Q: What is the target, and what are the starting sequences?

A: It is a bacterial DUF721 domain-containing protein, possibly just one domain of it. The binder is an antibody Fv with a heavy chain (HC) and a light chain (LC).

Q: I have this for the target: MPFFTVKKVMAQVLKEYNLADDVETCRIFSKWKEIVGERIAEHTNPVRVRERILYVEVDDPLWLAQMKYMKEEILLKIEGMVKGGVIRDIRFFLHHA

And this for the starting Fv: VH: QVQLTESGPGLVAPSQSLSITCTVSGFSLTSSAVHWVRQPPGKGLEWLVVISSTGFTLYNSALKSRLSISKDNSKSQVFLKMNSLQTDDTAMYYCARGRTMDYWGQGTTLTVSS VL: DIELTQSPATLSVTPGDSVSLSCRASQSIYDYLHWYQQKSHESPRLLIKYANTLESGIPSRFSGSGSGTDFTLSINSVETEDFGMYFCQQNYEPPYTFGGGTKLEIK

A model of the two together, with the target as the first chain:
Amino acid sequence: MPFFTVKKVMAQVLKEYNLADDVETCRIFSKWKEIVGERIAEHTNPVRVRERILYVEVDDPLWLAQMKYMKEEILLKIEGMVKGGVIRDIRFFLHHA
Amino acid sequence: QVQLTESGPGLVAPSQSLSITCTVSGFSLTSSAVHWVRQPPGKGLEWLVVISSTGFTLYNSALKSRLSISKDNSKSQVFLKMNSLQTDDTAMYYCARGRTMDYWGQGTTLTVSS
Amino acid sequence: DIELTQSPATLSVTPGDSVSLSCRASQSIYDYLHWYQQKSHESPRLLIKYANTLESGIPSRFSGSGSGTDFTLSINSVETEDFGMYFCQQNYEPPYTFGGGTKLEIK
């Protein structure tokens, strides 16, 4: 289970992105656990897509440091499991309580 | 320094199977993807398959029914198998590292001939 | 599949000339276009990544431009070591296709 409050996070994501119309972005969010695996999903939360950059919150500075090495893997999985061309880059940042 | 080295059988008869190995050094197969790309004599490059750092694979759909990729992280080796070889599978076979294919091996030649 | 069309097929020049090689994509690939050099009997070498970023160790006489569907590799003052094949390649979506190549040869 994500450590974030799901209800609040989802409301913020939908409002911020105006994403009711972007099916492929929604598929990335709904498939996030499948894309990154259970261990990484417990410490990360995709929050928005802007100009094809996926922004991902990370709950721990040590996980944040590790995630830069996973970027290539995650992009490949998105291309294969969702669709090519949806995301060109991923930005990881710490969640602030 | 990053190195990739392909090795294979050289000459194979039609309808047989290809097995070629990419041995890597200077990086870990758990930190980077590896692609296979082939080049028929005097022709352009054709992308075949990628295996990611976690073992996720994407195949060129035109060849997927005949291709299989796997790896052994502890031996730093990536394996390509191709079944039902025909003469038009004659090519130089390369492995290449990463999303931008920034390092390539020297290639190994496969000739499919009776 | 995304098709990449390179032109011209062959470009004959004298060392010291400046040249431009074209790569055209069948759909927008934004900046997901990379350029490779392949000399006779050698493996490809990455020159330019993401349309315009020079790979480390590549001479500054190489440059790339373009986005979307039209891309250009430029070589300012061709050196004798530059003769060979040039390929563009896209990693926007699988299959990660290559262009047919442009041969740069001595006039």

Where is the site?

A: It covers a helical stretch from Met70 to Met81, plus the loop residues Arg52, Gly84, Gly85 and Arg88. Numbering runs sequentially along each chain, and residues without an HC or LC label are the target's. All structures and binding outcomes here are computational estimates, and none has been measured.

Q: Each step is compared with the parent sequence, the best design so far. What does HC V50G + R99Q with LC Y32S do?

A: Predicted binding is much weaker. In the parent, HC Arg99 forms a salt bridge with Glu79, and LC Tyr32 lies against Arg88, while HC Val50 has no stable contact. The variant cannot be placed reliably, so its contacts are unknown and no single mutation can be blamed.

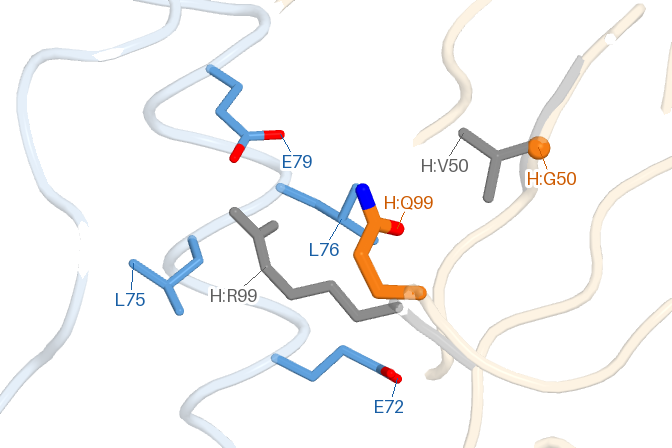
HC R99Q + V50G, overlaid on the parent pose near Glu72, Leu75, Leu76 and Glu79, with old side chains gray, new ones orange and target residues blue. These views use one predicted model apiece and draw its polar contacts as dashes; the description keeps to bonds found in a majority of the models.

Q: What about HC S52H + L58Q + R99W?

A: It comes out far behind in the prediction, with no dependable pose. HC Ser52 hydrogen-bonds to Glu73 in the parent, and HC Leu58 rests on Gly80. Larger rings at HC 52 and 99 may crowd the helix, but that is a guess.

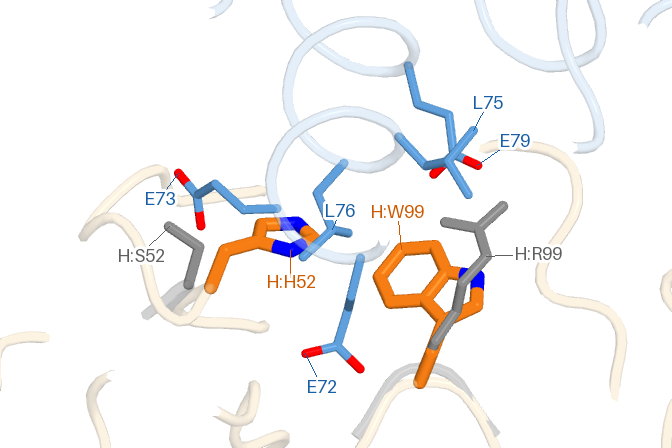
HC R99W + S52H, overlaid on the parent pose near Glu72, Glu73 and Glu79.

Q: And HC F56S + L58G with LC Y32I + Y92L?

A: This is expected to be a much weaker binder, and its placement is uncertain. It removes the HC Phe56 ring from Lys77 and Met81, the HC Leu58 side chain from Gly80, and the LC tyrosines from Arg88 and Gly85. Losing so much contact surface at once is a plausible cause.

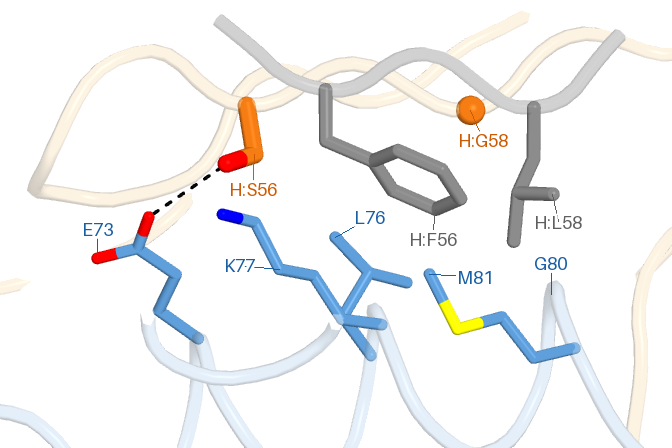
HC F56S + L58G beside Leu76, Lys77, Gly80 and Met81.

Q: What does LC Y32E do?

A: It outperforms the parent by a wide margin in silico and is carried forward. The tyrosine lay along Arg88 and hydrogen-bonded to its backbone, whereas the glutamate forms a salt bridge with Arg52. LC Tyr92 also settles against Arg52, and HC Leu58 reaches Leu76. This lone mutation suggests that the arginine-bearing loops welcome negative charge nearby.

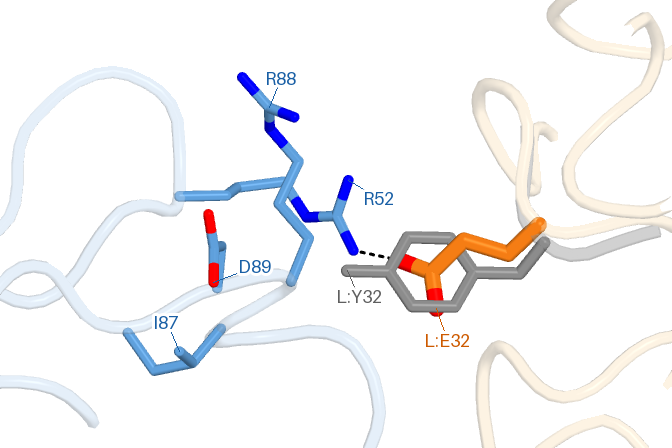
LC Y32E near Arg52 and Arg88.

Q: How does HC R99Y fare?

A: It is predicted to be very harmful to this parent. The tyrosine touches Glu72, Leu75, Leu76 and Glu79, but the salt bridge to Glu79 becomes a neutral hydrogen bond, and the backbone hydrogen bond to Glu72 disappears. In this setting, the broader contact apparently does not repay those losses.

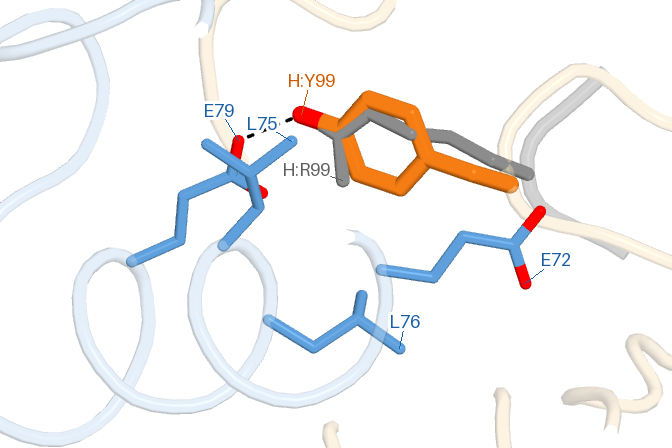
HC R99Y among Glu72, Leu75, Leu76 and Glu79.

Q: What happens with HC S31N + S32A + L58F and LC Y92I?

A: The variant underperforms badly in silico and has no trustworthy pose. The HC serines only graze Glu72, but HC Leu58 fits against Leu76 and Gly80, and LC Tyr92 against Arg52 and Gly85. Reshaping those closer fits could be the cost.

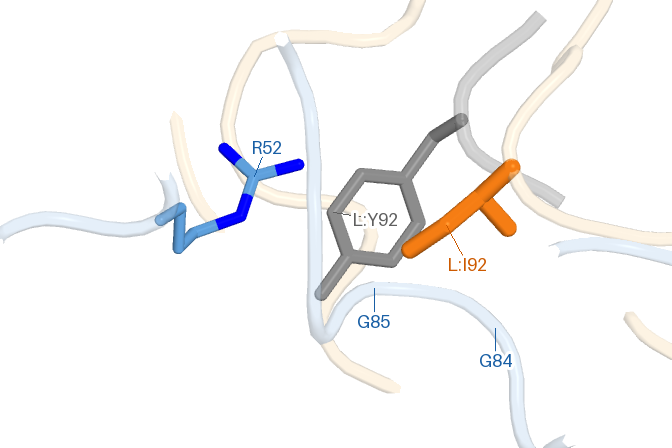
LC Y92I beside Arg52, Gly84 and Gly85.

Q: And HC F56L + G98S with LC Y30A + N91Y?

A: Predicted binding is far weaker, and the pose is unresolved. HC Phe56 spans Leu76, Lys77, Gly80 and Met81 in the parent, and LC Tyr30 leans on Arg52. Both shrink, while HC Gly98 and LC Asn91, which only skim the target, grow. Either lost surface or crowding could be responsible.

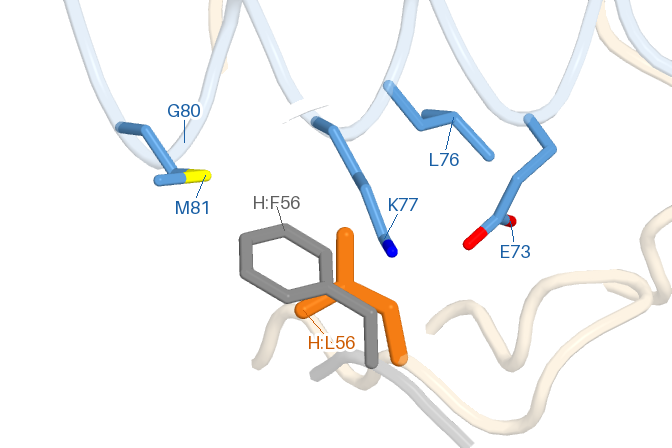
HC F56L near Leu76, Lys77, Gly80 and Met81.

Q: What about HC V50I + F56L with LC E32D + Y92F?

A: It falls far behind in the prediction. HC Ile50 still meets Leu76, LC Asp32 keeps the salt bridge to Arg52, and LC Phe92 holds Gly85 but leaves Arg52. HC Leu56 no longer reaches Gly80 or Met81, and HC Leu58 loses Leu76 and Gly80. LC Asp31 and LC Tyr50 gain arginine contacts, but these seem not to offset thinner coverage of the helix. Even conservative swaps can add up.

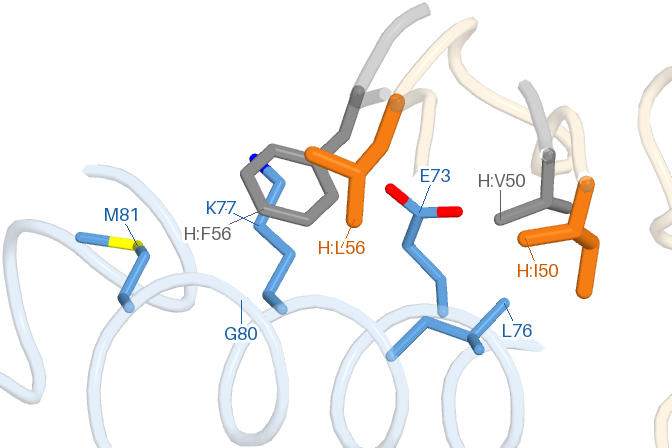
HC F56L + V50I near Leu76, Lys77, Gly80 and Met81.

Q: What does LC E32V do?

A: It is expected to be a weaker binder. Valine cannot form glutamate's salt bridge and only brushes Arg52, though LC Asp31 takes over that pairing. HC Val50 also loses Leu76, and HC Phe56 loses Gly80 and Met81, so the cost may come partly from a shift across the whole interface.

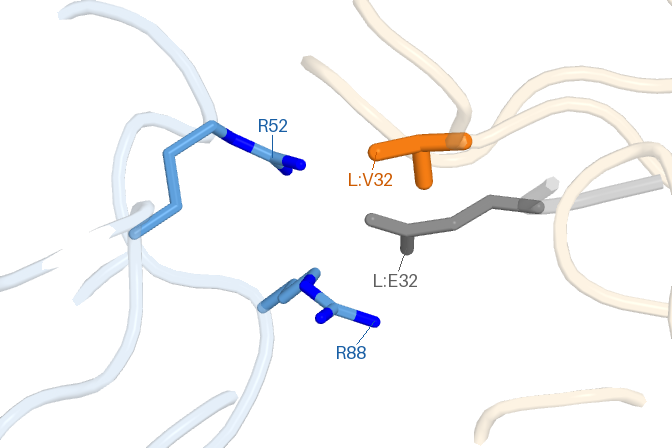
LC E32V near Arg52 and Arg88.

Q: How about HC L58I with LC Y30D + E32S?

A: This comes out ahead in the prediction and becomes the parent sequence. LC Ser32 gives up the salt bridge to Arg52, but LC Asp30 pairs with both Arg52 and Arg88, where the tyrosine simply touched Arg52. HC Ile58 keeps Leu76 and Gly80, and LC Pro94 gains contact with Glu79. No mutation is isolated, but the negative charge evidently need not sit at LC 32.

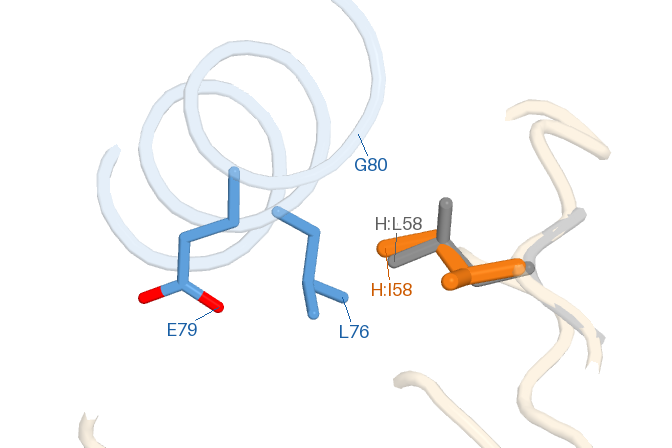
HC L58I beside Leu76, Glu79 and Gly80.

Q: And HC A33Y + T54K + G98Y?

A: The set is predicted to be strongly harmful. HC Tyr33 adds contact with Leu76 and hydrogen bonds to the backbone of Glu72 and Glu73, while HC Tyr98 finds no lasting partner. HC Lys54 touches Met70 and Glu73 but loses the threonine's hydrogen bonds to Glu73, without forming a salt bridge. HC Arg99 also comes away from Glu72 and Leu75. The added bulk may displace better contacts than it makes.

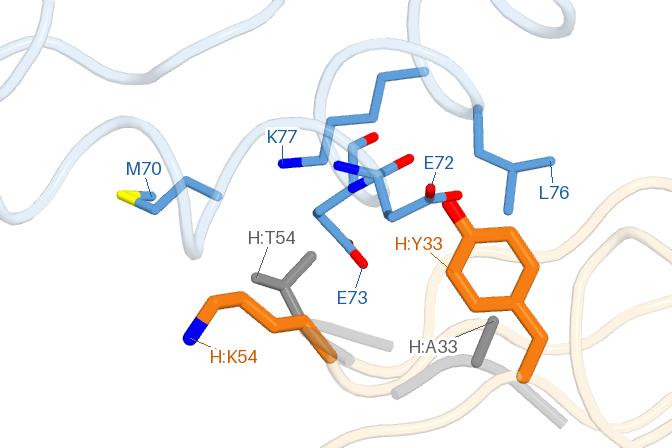
HC A33Y + T54K near Met70, Glu72, Glu73 and Leu76.

Q: What about HC S52R + T54R with LC D30Q + Y92S?

A: It underperforms heavily in silico, with no reliable placement. Arginine might seem to suit Glu73, but it replaces small hydroxyl residues already hydrogen-bonded there and brings positive charge toward Lys77. The LC also loses the Asp30 charge and the Tyr92 ring, so the causes cannot be separated.

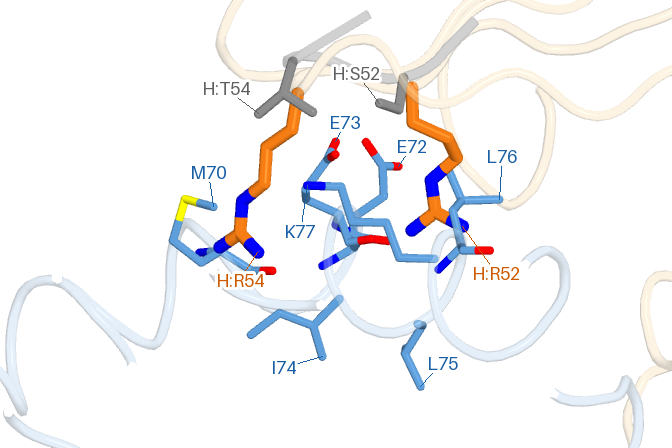
HC T54R + S52R, overlaid on the parent pose near Glu72, Glu73 and Lys77.

Q: And HC S52K + T54N with LC S32D?

A: Predicted binding is much weaker, and no clear pose emerges. LC Ser32 makes little contact, and aspartate at that position could pair with Arg52 in an earlier variant. Suspicion therefore leans toward the disturbed hydrogen bonds from HC Ser52 and HC Thr54 to Glu73, though this is unproven.

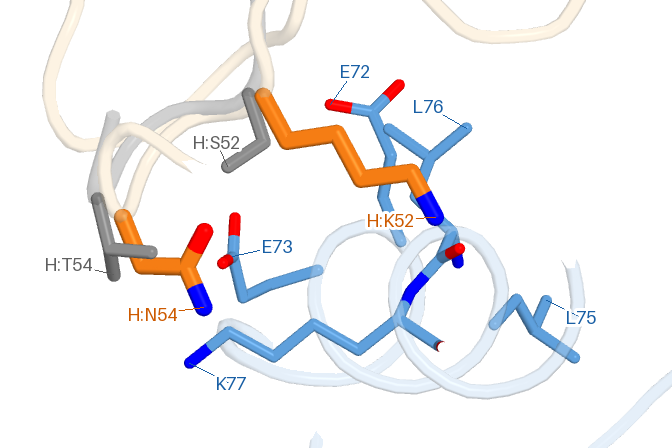
HC T54N + S52K, overlaid on the parent pose near Glu73, Leu76 and Lys77.

Q: What does HC V50Y + S53G + R99K with LC D31N do?

A: It is expected to be a far weaker binder, with uncertain geometry. It removes the HC Ser53 hydroxyl that bonds to Glu73 and the LC Asp31 charge that pairs with Arg88. It also enlarges HC 50 beside Leu76, and lysine keeps the charge at HC 99 but not arginine's shape. Any of these could contribute.

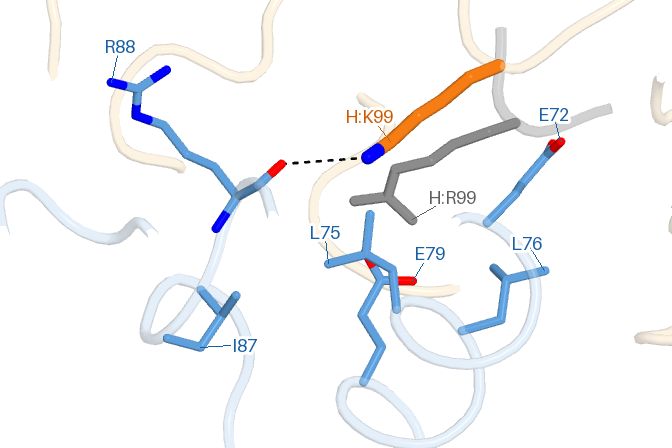
HC R99K near Glu72, Leu75, Leu76 and Glu79.

Q: How does HC I58L + T100R with LC D30G + D31S fare?

A: It comes out behind in the prediction. The LC aspartates' salt bridges to the arginines vanish, and LC Tyr92 trades its backbone hydrogen bond with Gly85 for contact with Gly84. HC Leu58 misses Leu76, HC Phe56 slips off Gly80 and Met81, and HC 100 stays unengaged. Both charge pairing and hydrophobic coverage appear to suffer.

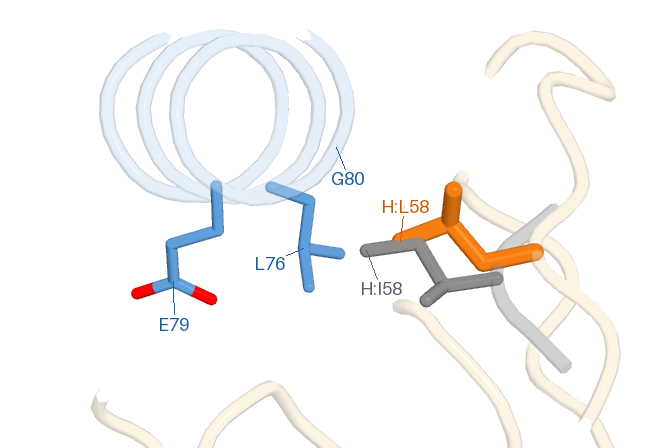
HC I58L beside Leu76, Glu79 and Gly80.

Q: And HC S32I + V50R + R99K?

A: These are predicted to be very harmful, leaving no credible pose. HC Ser32 is marginal to the interface, but HC Arg50 would put a long, charged side chain where valine meets hydrophobic Leu76. Lysine may also fail to reproduce the fit of HC Arg99 along Glu72, Leu75 and Glu79.

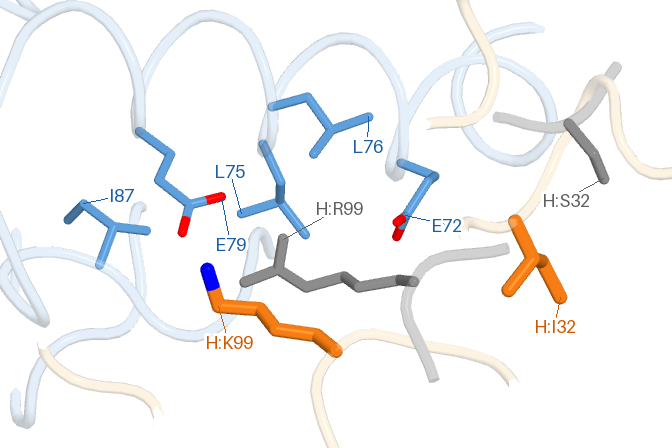
HC R99K + S32I near Glu72, Leu75 and Glu79.

Q: What about HC T54E + R99Y with LC T53E + N91Q?

A: Predicted binding is stronger, and the set is kept. HC Glu54 retains the backbone hydrogen bond to Glu73 and gains a salt bridge with Lys77, despite sitting near Glu73's like charge. LC 53, previously unengaged, now pairs with Arg88, while LC Gln91 still only grazes Glu79. LC Asp31 and LC Ser32 gain bonds to Arg52, though LC Pro94 leaves Glu79.

HC Tyr99 again replaces the Glu79 salt bridge with a hydrogen bond, but this time the backbone bond to Glu72 survives. Since that mutation did poorly alone on an earlier parent, it may depend on its surroundings or simply be carried by the others.

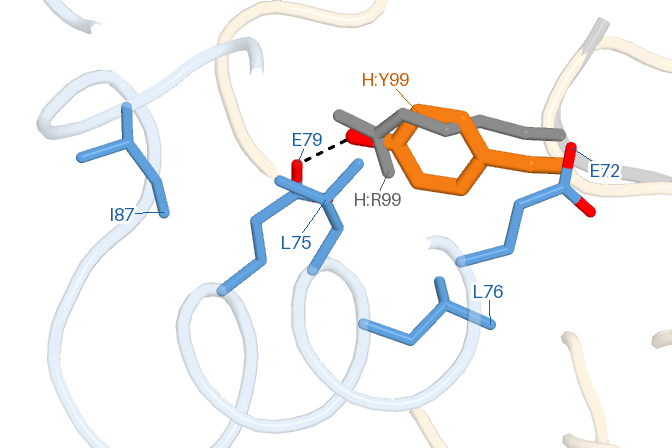
HC R99Y among Glu72, Leu75, Leu76 and Glu79.

Q: Which design is best overall?

A: That one, which carries HC T54E + L58I + R99Y and LC Y30D + Y32S + T53E + N91Q. It has a confidently modelled interface and is expected to be a much stronger binder than the start.

Its sequence is: VH: QVQLTESGPGLVAPSQSLSITCTVSGFSLTSSAVHWVRQPPGKGLEWLVVISSEGFTIYNSALKSRLSISKDNSKSQVFLKMNSLQTDDTAMYYCARGYTMDYWGQGTTLTVSS VL: DIELTQSPATLSVTPGDSVSLSCRASQSIDDSLHWYQQKSHESPRLLIKYANELESGIPSRFSGSGSGTDFTLSINSVETEDFGMYFCQQQYEPPYTFGGGTKLEIK

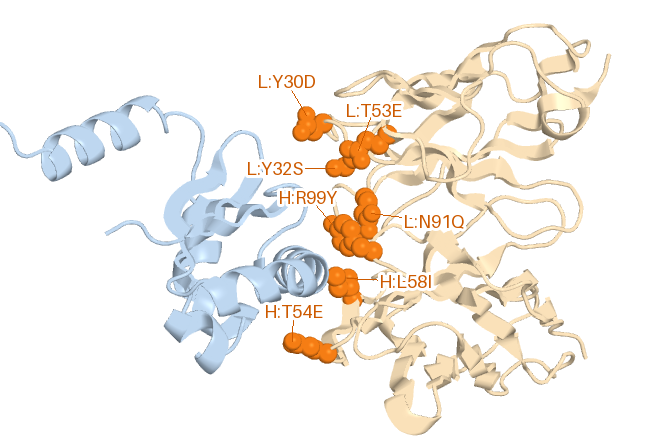
The final complex, with the target pale blue, the binder pale orange and side chains that differ from the start as orange spheres.

Q: So what does this target want from a binder?

A: The predictions favor acidic side chains facing Arg52 and Arg88, here at LC 30, 31 and 53, with LC Tyr92 against Arg52 and Gly85. On the helix, they favor hydrophobic cover from HC Val50, Phe56 and Ile58 across Leu76, Gly80 and Met81. Small hydroxyl residues at HC 52 and 53 hold Glu73, and glutamate at HC 54 can reach Lys77. LC Tyr96 hydrogen-bonds to Glu79, and HC 99 needs to engage both Glu72 and Glu79, with arginine or, in a suitable setting, tyrosine.

They disfavor stripping acidic residues from the LC without replacing them, shrinking HC Phe56, replacing LC Tyr92, and putting bulky or positive side chains at HC 50, 52 or 54. Most of these warnings rest on combined mutations, so they are firmer as patterns than as rules for single positions.